Mutational analysis of a minibinder against a cyanobacterial M48 peptidase domain

The target, a peptidase M48 domain-containing protein from unclassified Cyanobacteriota, has the sequence MSKIETLNLGLTYLATVRHLSLNPEMVDLLEKEDYQVSVCNWISSHIATVNHILDRHLNACHNCFFRWERRSIQVLAAPLAQSFGIDGLCNLQTKPITILIDVGRVHPDDWLGLVVHEYSHAHIGFPGHDHRFISVLSHLCLGLGLEPPERQETTEHLRHWPYATPITDPLALWLGYSGWEPLWAEQSTTENQ

The starting design, a minibinder of 63 residues, has the sequence MKLSRELVEVLKRTVMEENGNKEFSKEELAEKMFEKYLEWSIFSDGPGLTDKEIYEQIEEKLD

Here is the predicted structure of the unmutated complex.
Amino acid sequence: MSKIETLNLGLTYLATVRHLSLNPEMVDLLEKEDYQVSVCNWISSHIATVNHILDRHLNACHNCFFRWERRSIQVLAAPLAQSFGIDGLCNLQTKPITILIDVGRVHPDDWLGLVVHEYSHAHIGFPGHDHRFISVLSHLCLGLGLEPPERQETTEHLRHWPYATPITDPLALWLGYSGWEPLWAEQSTTENQ
Amino acid sequence: MKLSRELVEVLKRTVMEENGNKEFSKEELAEKMFEKYLEWSIFSDGPGLTDKEIYEQIEEKLD
């Protein structure tokens, strides 16, 4: 793929996820010129595989519910602006409902938890962290083998669920410095499907 | 920790644009911005703020 094609693919992807976000400023376009080439190279090389992993997590969530309970949902990785202090979001206004996950903010082993969090909002159709959120989240945790939140968890603590270790440099993955890319190379068995 | 100025400015701009730049009282605007923040508030790796603290910080920055 040429340098121009790689740049166009990456910029088109970033514009797409920005359009799907709750507010355009929530998706970081990484417009600093020294970042754009690195991010677009990473997207062109890895975004399809990463989004496939997120889709598997989404499907795992769906499988905890009967088919008639499931809403139409899509999940995509996106770099989210640090000034907002969010690592994932659910946009209930799109069709399908959109989940965006900043996969550079937690270790890949913790991506399932982020998807579970946003799926709970999508399933309920409600952005709050009330008793309905705890109920759906706990159901998913039990079905997927995750530790559920305490029944008395406050809204502030539920915003932080799952309690994943934060990444010191949240842009490292998007810029190609994380070293995590080999982790999904070990999932080649899913390609038999 | 405090809500960033950038976040509060984006909340204000979003609420104003969604309502045709209608003039709100300070209390009405703060309430709409708080409701908008809750719609956006999903997962955070920072220190948790209570709902009361979030509202107070939004209101404080509307001066």

The site comprises a target strand (D87 to C90), a histidine-rich region (H117, E118, H121, H129), the stretch from E156 to P162, and a patch around N23, E25, M26 and F84. The binder's first two helices rest on that patch, its short strand lies beside target D87, and the following loop runs along target R159 and H160. All structures and binding outcomes here come from computation, with no experimental measurement behind them. Each candidate is made from, and compared with, the best design so far, called the parent sequence.

1. The first candidate combines I42->D and L49->F and is predicted to improve binding. At the end of the binder's second helix, I42 only grazes target H121 and H129, whereas D42 packs against target P127 and G128 and forms a backbone hydrogen bond with G128. Loop residue 49 keeps its backbone bond to target R159, and the binder's strand gains bonds to target H117 and E118. Neither mutation is tested alone, and both enter the parent sequence.

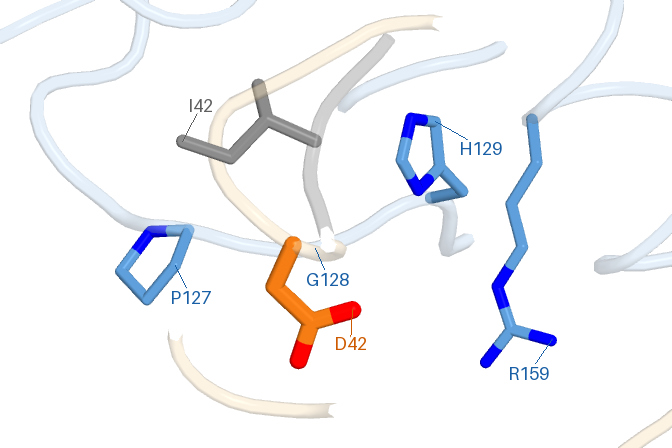
I42->D near target P127, G128 and H129, with the old binder overlaid on the new pose, the old side chain gray, the new one orange and target residues blue. Throughout, dashed lines are the polar contacts of just the one model drawn; the text goes by what most predictions agree on, which may be fewer bonds.

2. With L7->R and D45->E, the binder is predicted to bind more weakly, and no reliable pose emerges. The first mutation puts a charge where helix 1 packs against target F84. The second lengthens an acidic strand residue already close to target D87 and E118. Either could be responsible, and both are discarded.

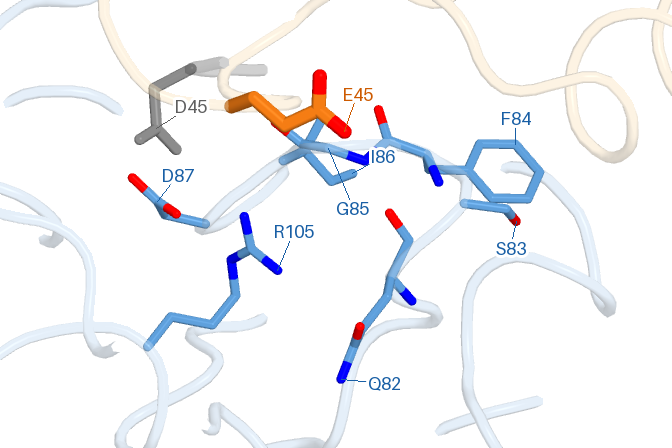
D45->E overlaid on the earlier pose, near target I86, D87 and R105.

3. R13->K leaves predicted binding essentially unchanged. In helix 1, the arginine forms a salt bridge with target E25, which the shorter lysine scarcely reaches. The bridge therefore seems to contribute little, and the parent sequence keeps R13.

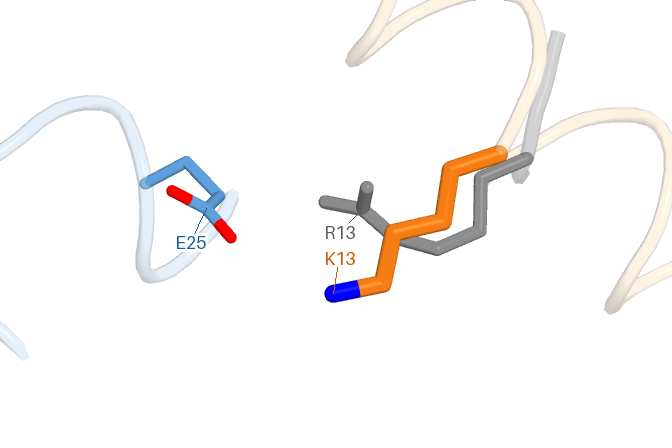
R13->K beside target E25.

4. The pair R13->N and P47->L is expected to reduce affinity, and the model cannot place the binder with confidence. Asparagine removes the charge facing target E25, while leucine replaces a rigid loop proline lying lightly against target G85, R159 and H160. Since the salt bridge appears dispensable, the loop change is a plausible cause, though it is not isolated. Neither is retained.

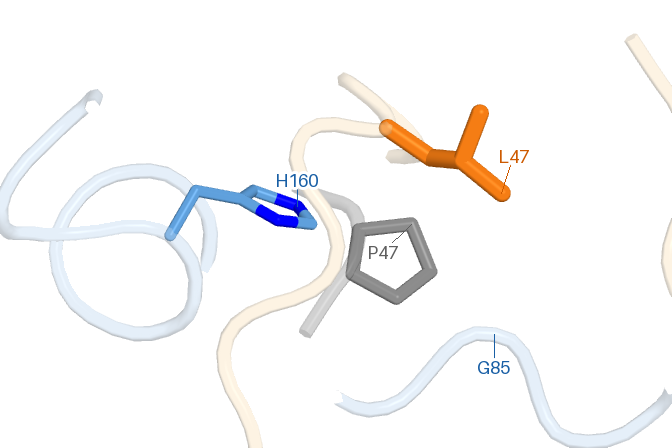
P47->L near target G85 and H160.

5. R13->M together with W40->H is predicted to impair binding severely, leaving no dependable pose. Methionine cannot form the bridge to target E25. In helix 2, W40 packs against target N23, M26 and F84, a surface that the smaller, more polar histidine would probably cover poorly. The two effects cannot be separated, and the parent sequence stands.

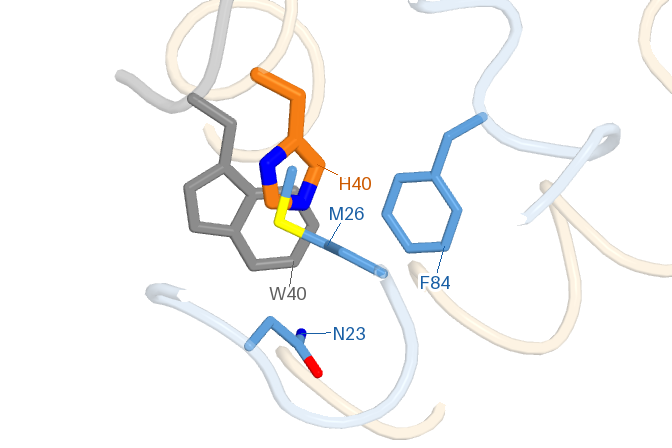
W40->H beside target N23, M26 and F84.

6. The single mutation F43->S is predicted to make the binder bind much more tightly. Both residues pair with target C90 through the strand backbone, but serine gives up the phenylalanine's packing against target L92 and P127. The contacts alone do not explain the gain, although a small side chain may let the strand settle more comfortably. S43 is carried forward.

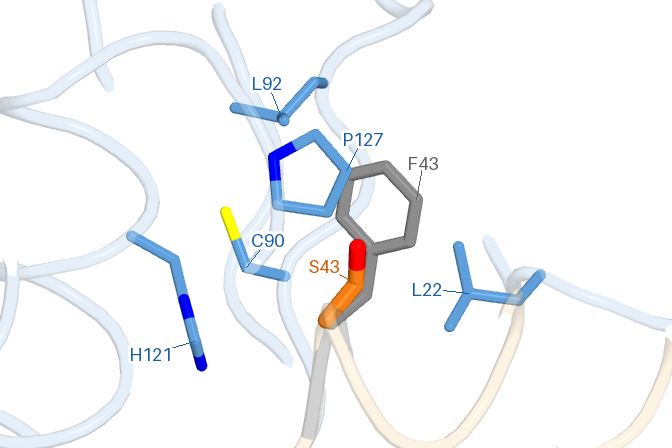
F43->S among target L22, C90, L92, H121 and P127.

7. A candidate carrying L7->Y, D45->S and G46->P is more likely to bind, by the model. Y7 preserves the packing against target F84. S45 keeps the backbone pairing with target D87 and G88, removes a negative charge from beside target D87 and E118, and adds a hydrogen bond to E118. In the loop, P46 trades the glycine's backbone bonds for packing against target H129 and R159, while binder W40 exchanges target F84 for L22. Relief of charge repulsion is a reasonable explanation, but the gain belongs to all three mutations together, and all are adopted.

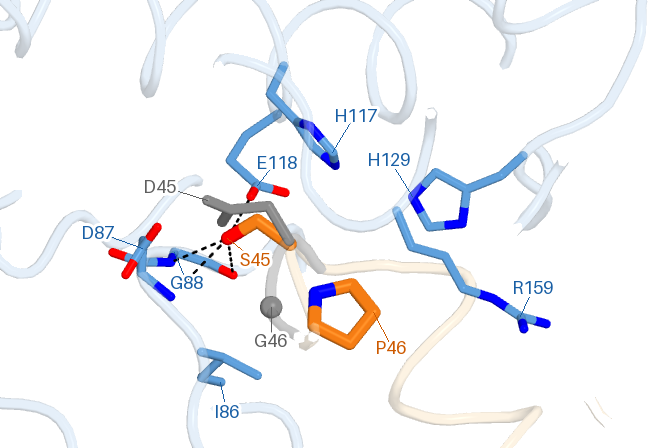
D45->S and G46->P near target D87, G88, E118, H129 and R159.

8. S45->K is predicted to stabilize the complex further. The strand pairing persists, and the longer side chain extends into a pocket lined by target L114, H117, H160, W161 and P162. It forms a salt bridge with target D87 and hydrogen bonds to H160 and to the backbone of H160 and P162. Lysine seems suited to the pocket because its hydrocarbon stem packs while its charged tip finds polar partners. This candidate becomes the parent sequence.

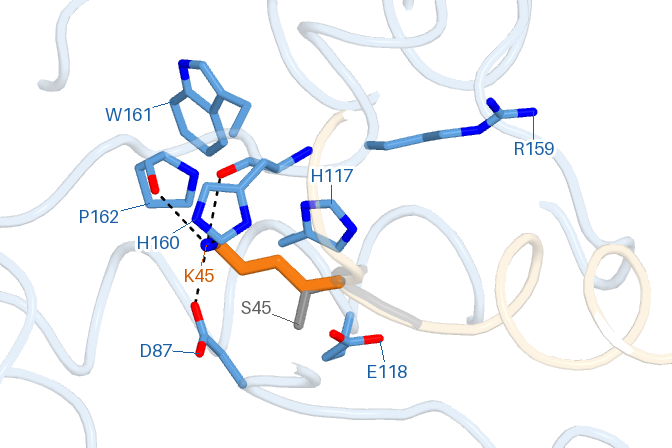
S45->K among target D87, H117, E118, H160, W161 and P162.

9. Y7->G is expected to reduce affinity sharply, and the binder no longer has a well-defined pose. Glycine removes the side chain that rests on target F84 and also tends to weaken helices, so lost packing or a looser helix 1 could account for the result. Y7 stays.

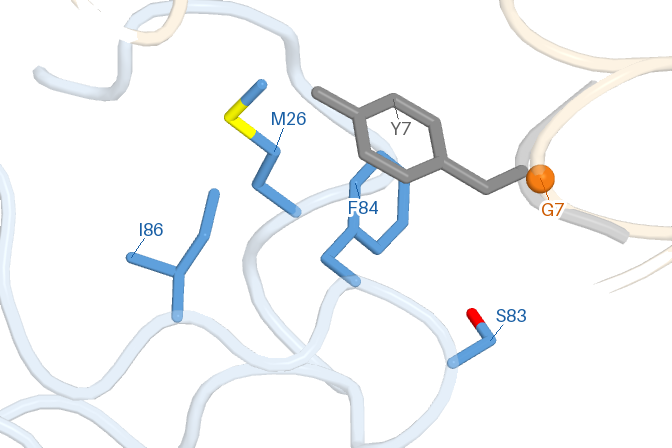
Y7->G overlaid on the earlier pose, near target M26, S83, F84 and I86.

10. With K45->Y, the binder is predicted to bind far more weakly. Tyrosine retains the strand pairing and packs against the same pocket residues, but loses the salt bridge to target D87 and the hydrogen bonds to target H160. Filling the pocket is apparently not enough: the ring may be too bulky, and it lacks the positive charge. Lysine is kept.

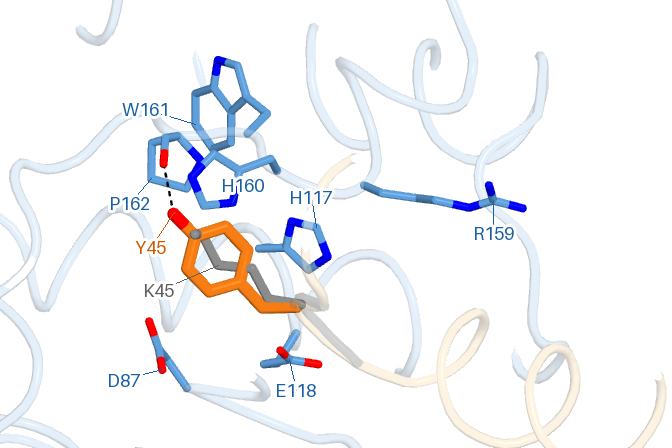
K45->Y among target D87, H117, H160, W161 and P162.

11. Together, D42->M, S44->H and K45->L are predicted to destabilize the complex greatly, with no convincing pose remaining. In the parent sequence, D42 lies against target P127 and G128, and strand residue S44 packs on target L89 while making backbone bonds to target H117, H121 and H129. Histidine may crowd this space, and leucine cannot replace the lysine's salt bridge. The individual costs are unknown, and all three are dropped.

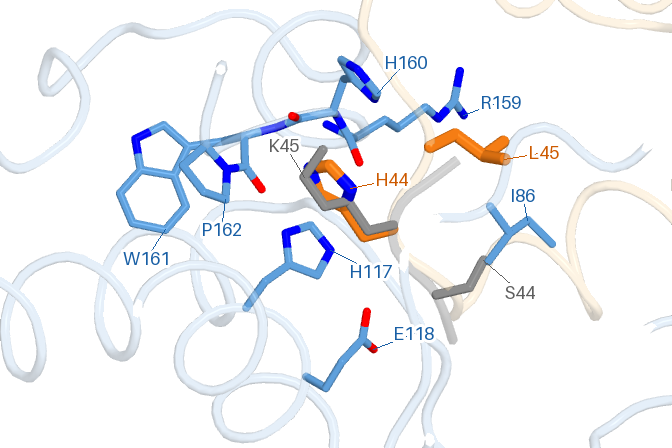
K45->L and S44->H overlaid on the earlier pose, near target I86, H117, E118 and H160.

12. I54->N makes the binder much less likely to bind, by the model, which finds no secure placement for it. This helix 3 residue has only marginal contact with target R159, so the interface offers little explanation. The isoleucine may instead support the binder's own fold, and it remains in place.

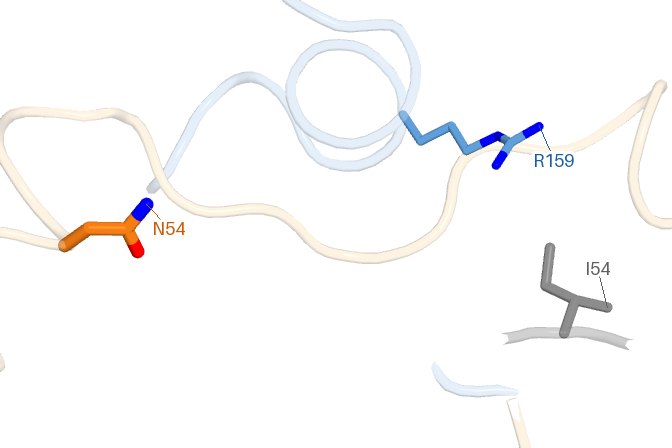
I54->N overlaid on the earlier pose, near target R159.

13. The combination of L38->R and S44->D is predicted to impair binding heavily, and its pose is uncertain. L38, in helix 2, just brushes target R159, so arginine could bring like charges together. Aspartate puts a larger, charged group at the closely held position 44, near target E118. Either might be harmful, and the parent sequence is unchanged.

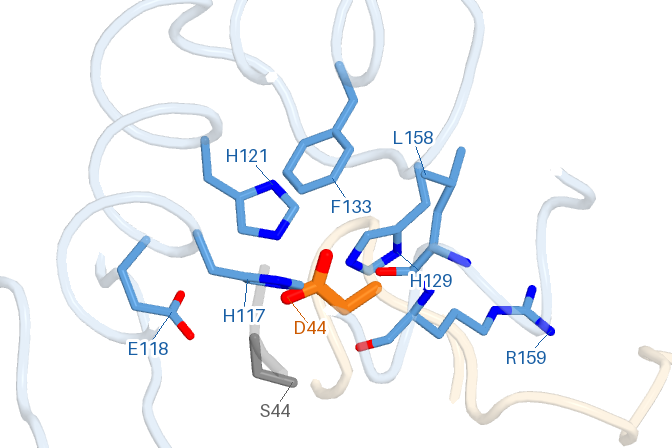
S44->D overlaid on the earlier pose, near target H117, E118, H121 and H129.

14. S43->K with K45->D is expected to reduce affinity greatly. The pose shifts so that K43 takes over the pocket and the salt bridge to target D87. D45 gains a bridge to target R105 but lies near the like charge of D87, and binder D42 loses its contacts with target H121, P127 and G128. The shift suggests that the pocket attracts a lysine even at the expense of the strand's alignment. Both mutations are rejected.

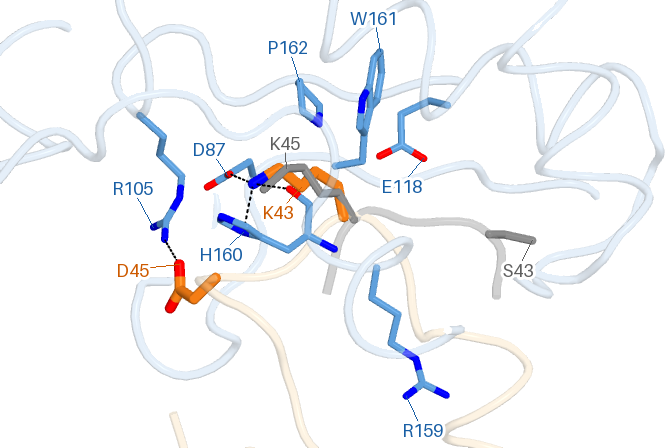
K45->D and S43->K near target D87, R105, H160 and W161, with the old binder overlaid on the new pose.

15. G48->F is predicted to weaken binding substantially. The loop glycine hardly contacts the target, whereas phenylalanine packs against target E156, H157 and H160. However, binder S44, K45 and F49 lose hydrogen bonds to target H121, H160 and R159, respectively, and binder D51 approaches the like charge of target E156. The added bulk seems to displace the loop, so G48 is retained.

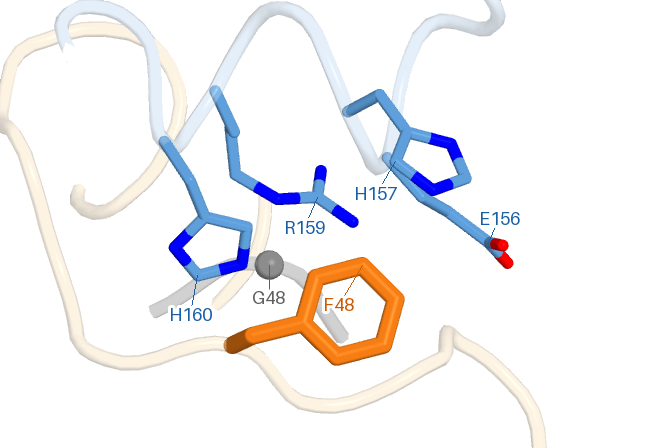
G48->F beside target E156, H157, R159 and H160.

16. A binder with K45->L and P47->V is far less likely to bind, by the model, and yields no trustworthy pose. Leucine offers the pocket neither charge nor side-chain hydrogen bonds, and valine replaces the proline that packs on target G85. The result agrees with a preference for lysine without isolating it, and neither mutation is kept.

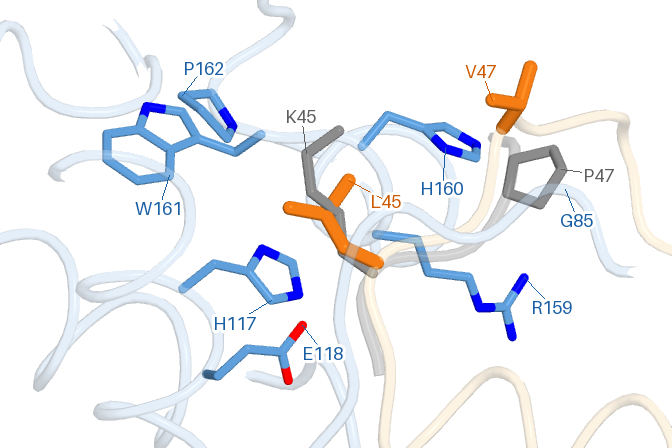
K45->L and P47->V near target G85, H117, H160 and W161.

17. S43->V with I54->F is predicted to destabilize the complex markedly. V43 keeps the backbone pairing with target C90 and adds packing against target L22, L92 and P127, while F54 makes no consistent target contact. Binder S44, K45 and F49 again lose hydrogen bonds to target H121, H160 and R159. Crowding at 43, a disturbed fold at 54, or both may be responsible. The parent sequence is retained.

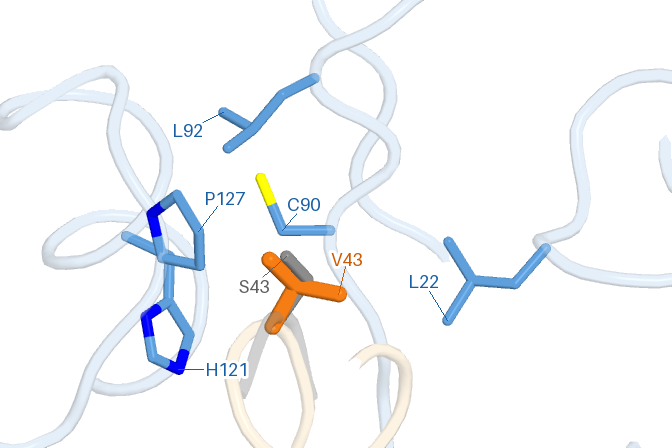
S43->V among target L22, C90, L92, H121 and P127.

The best design overall is candidate 8, which carries L7->Y, I42->D, F43->S, D45->K, G46->P and L49->F. It has a confidently modelled interface and is predicted to bind much more tightly than the starting design.

Its sequence is MKLSREYVEVLKRTVMEENGNKEFSKEELAEKMFEKYLEWSDSSKPPGFTDKEIYEQIEEKLD

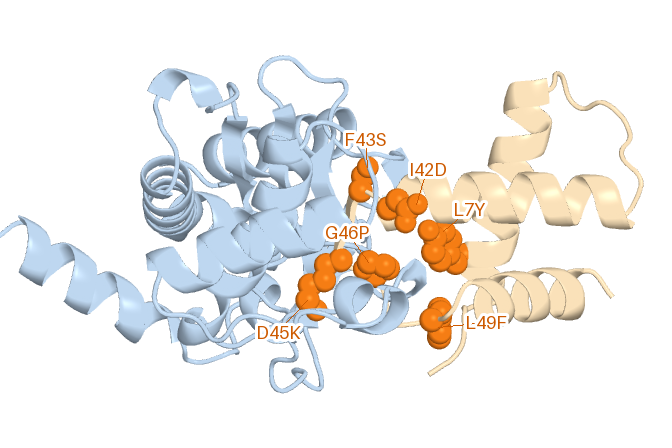
The final complex, with the target pale blue, the binder pale orange and the side chains that differ from the start shown as orange spheres.

Against this target, the predictions favor an interface centered on binder residues 42 to 45, whose backbone bonds to target D87, G88, C90 and G128 and to the nearby histidines. They prefer a small serine at 43 and a lysine at 45, long enough to fill the pocket and pair with target D87. Aspartate at 42, serine at 44 and prolines at 46 and 47 accompany the best result, although none is tested alone. On the helices, the model favors a large hydrophobic or aromatic residue at 7 against target F84, with W40 retained against target N23 and M26, while position 13 accepts arginine or lysine.

The predictions argue against glycine at 7, bulk at 48, asparagine in place of I54, and aromatic residues at 43 or 45. Acidic or purely hydrophobic residues at 45 and larger residues at 44 also appear unfavorable, though only in combination with other mutations. Added packing is not favored where it costs the hydrogen bonds of the strand and loop.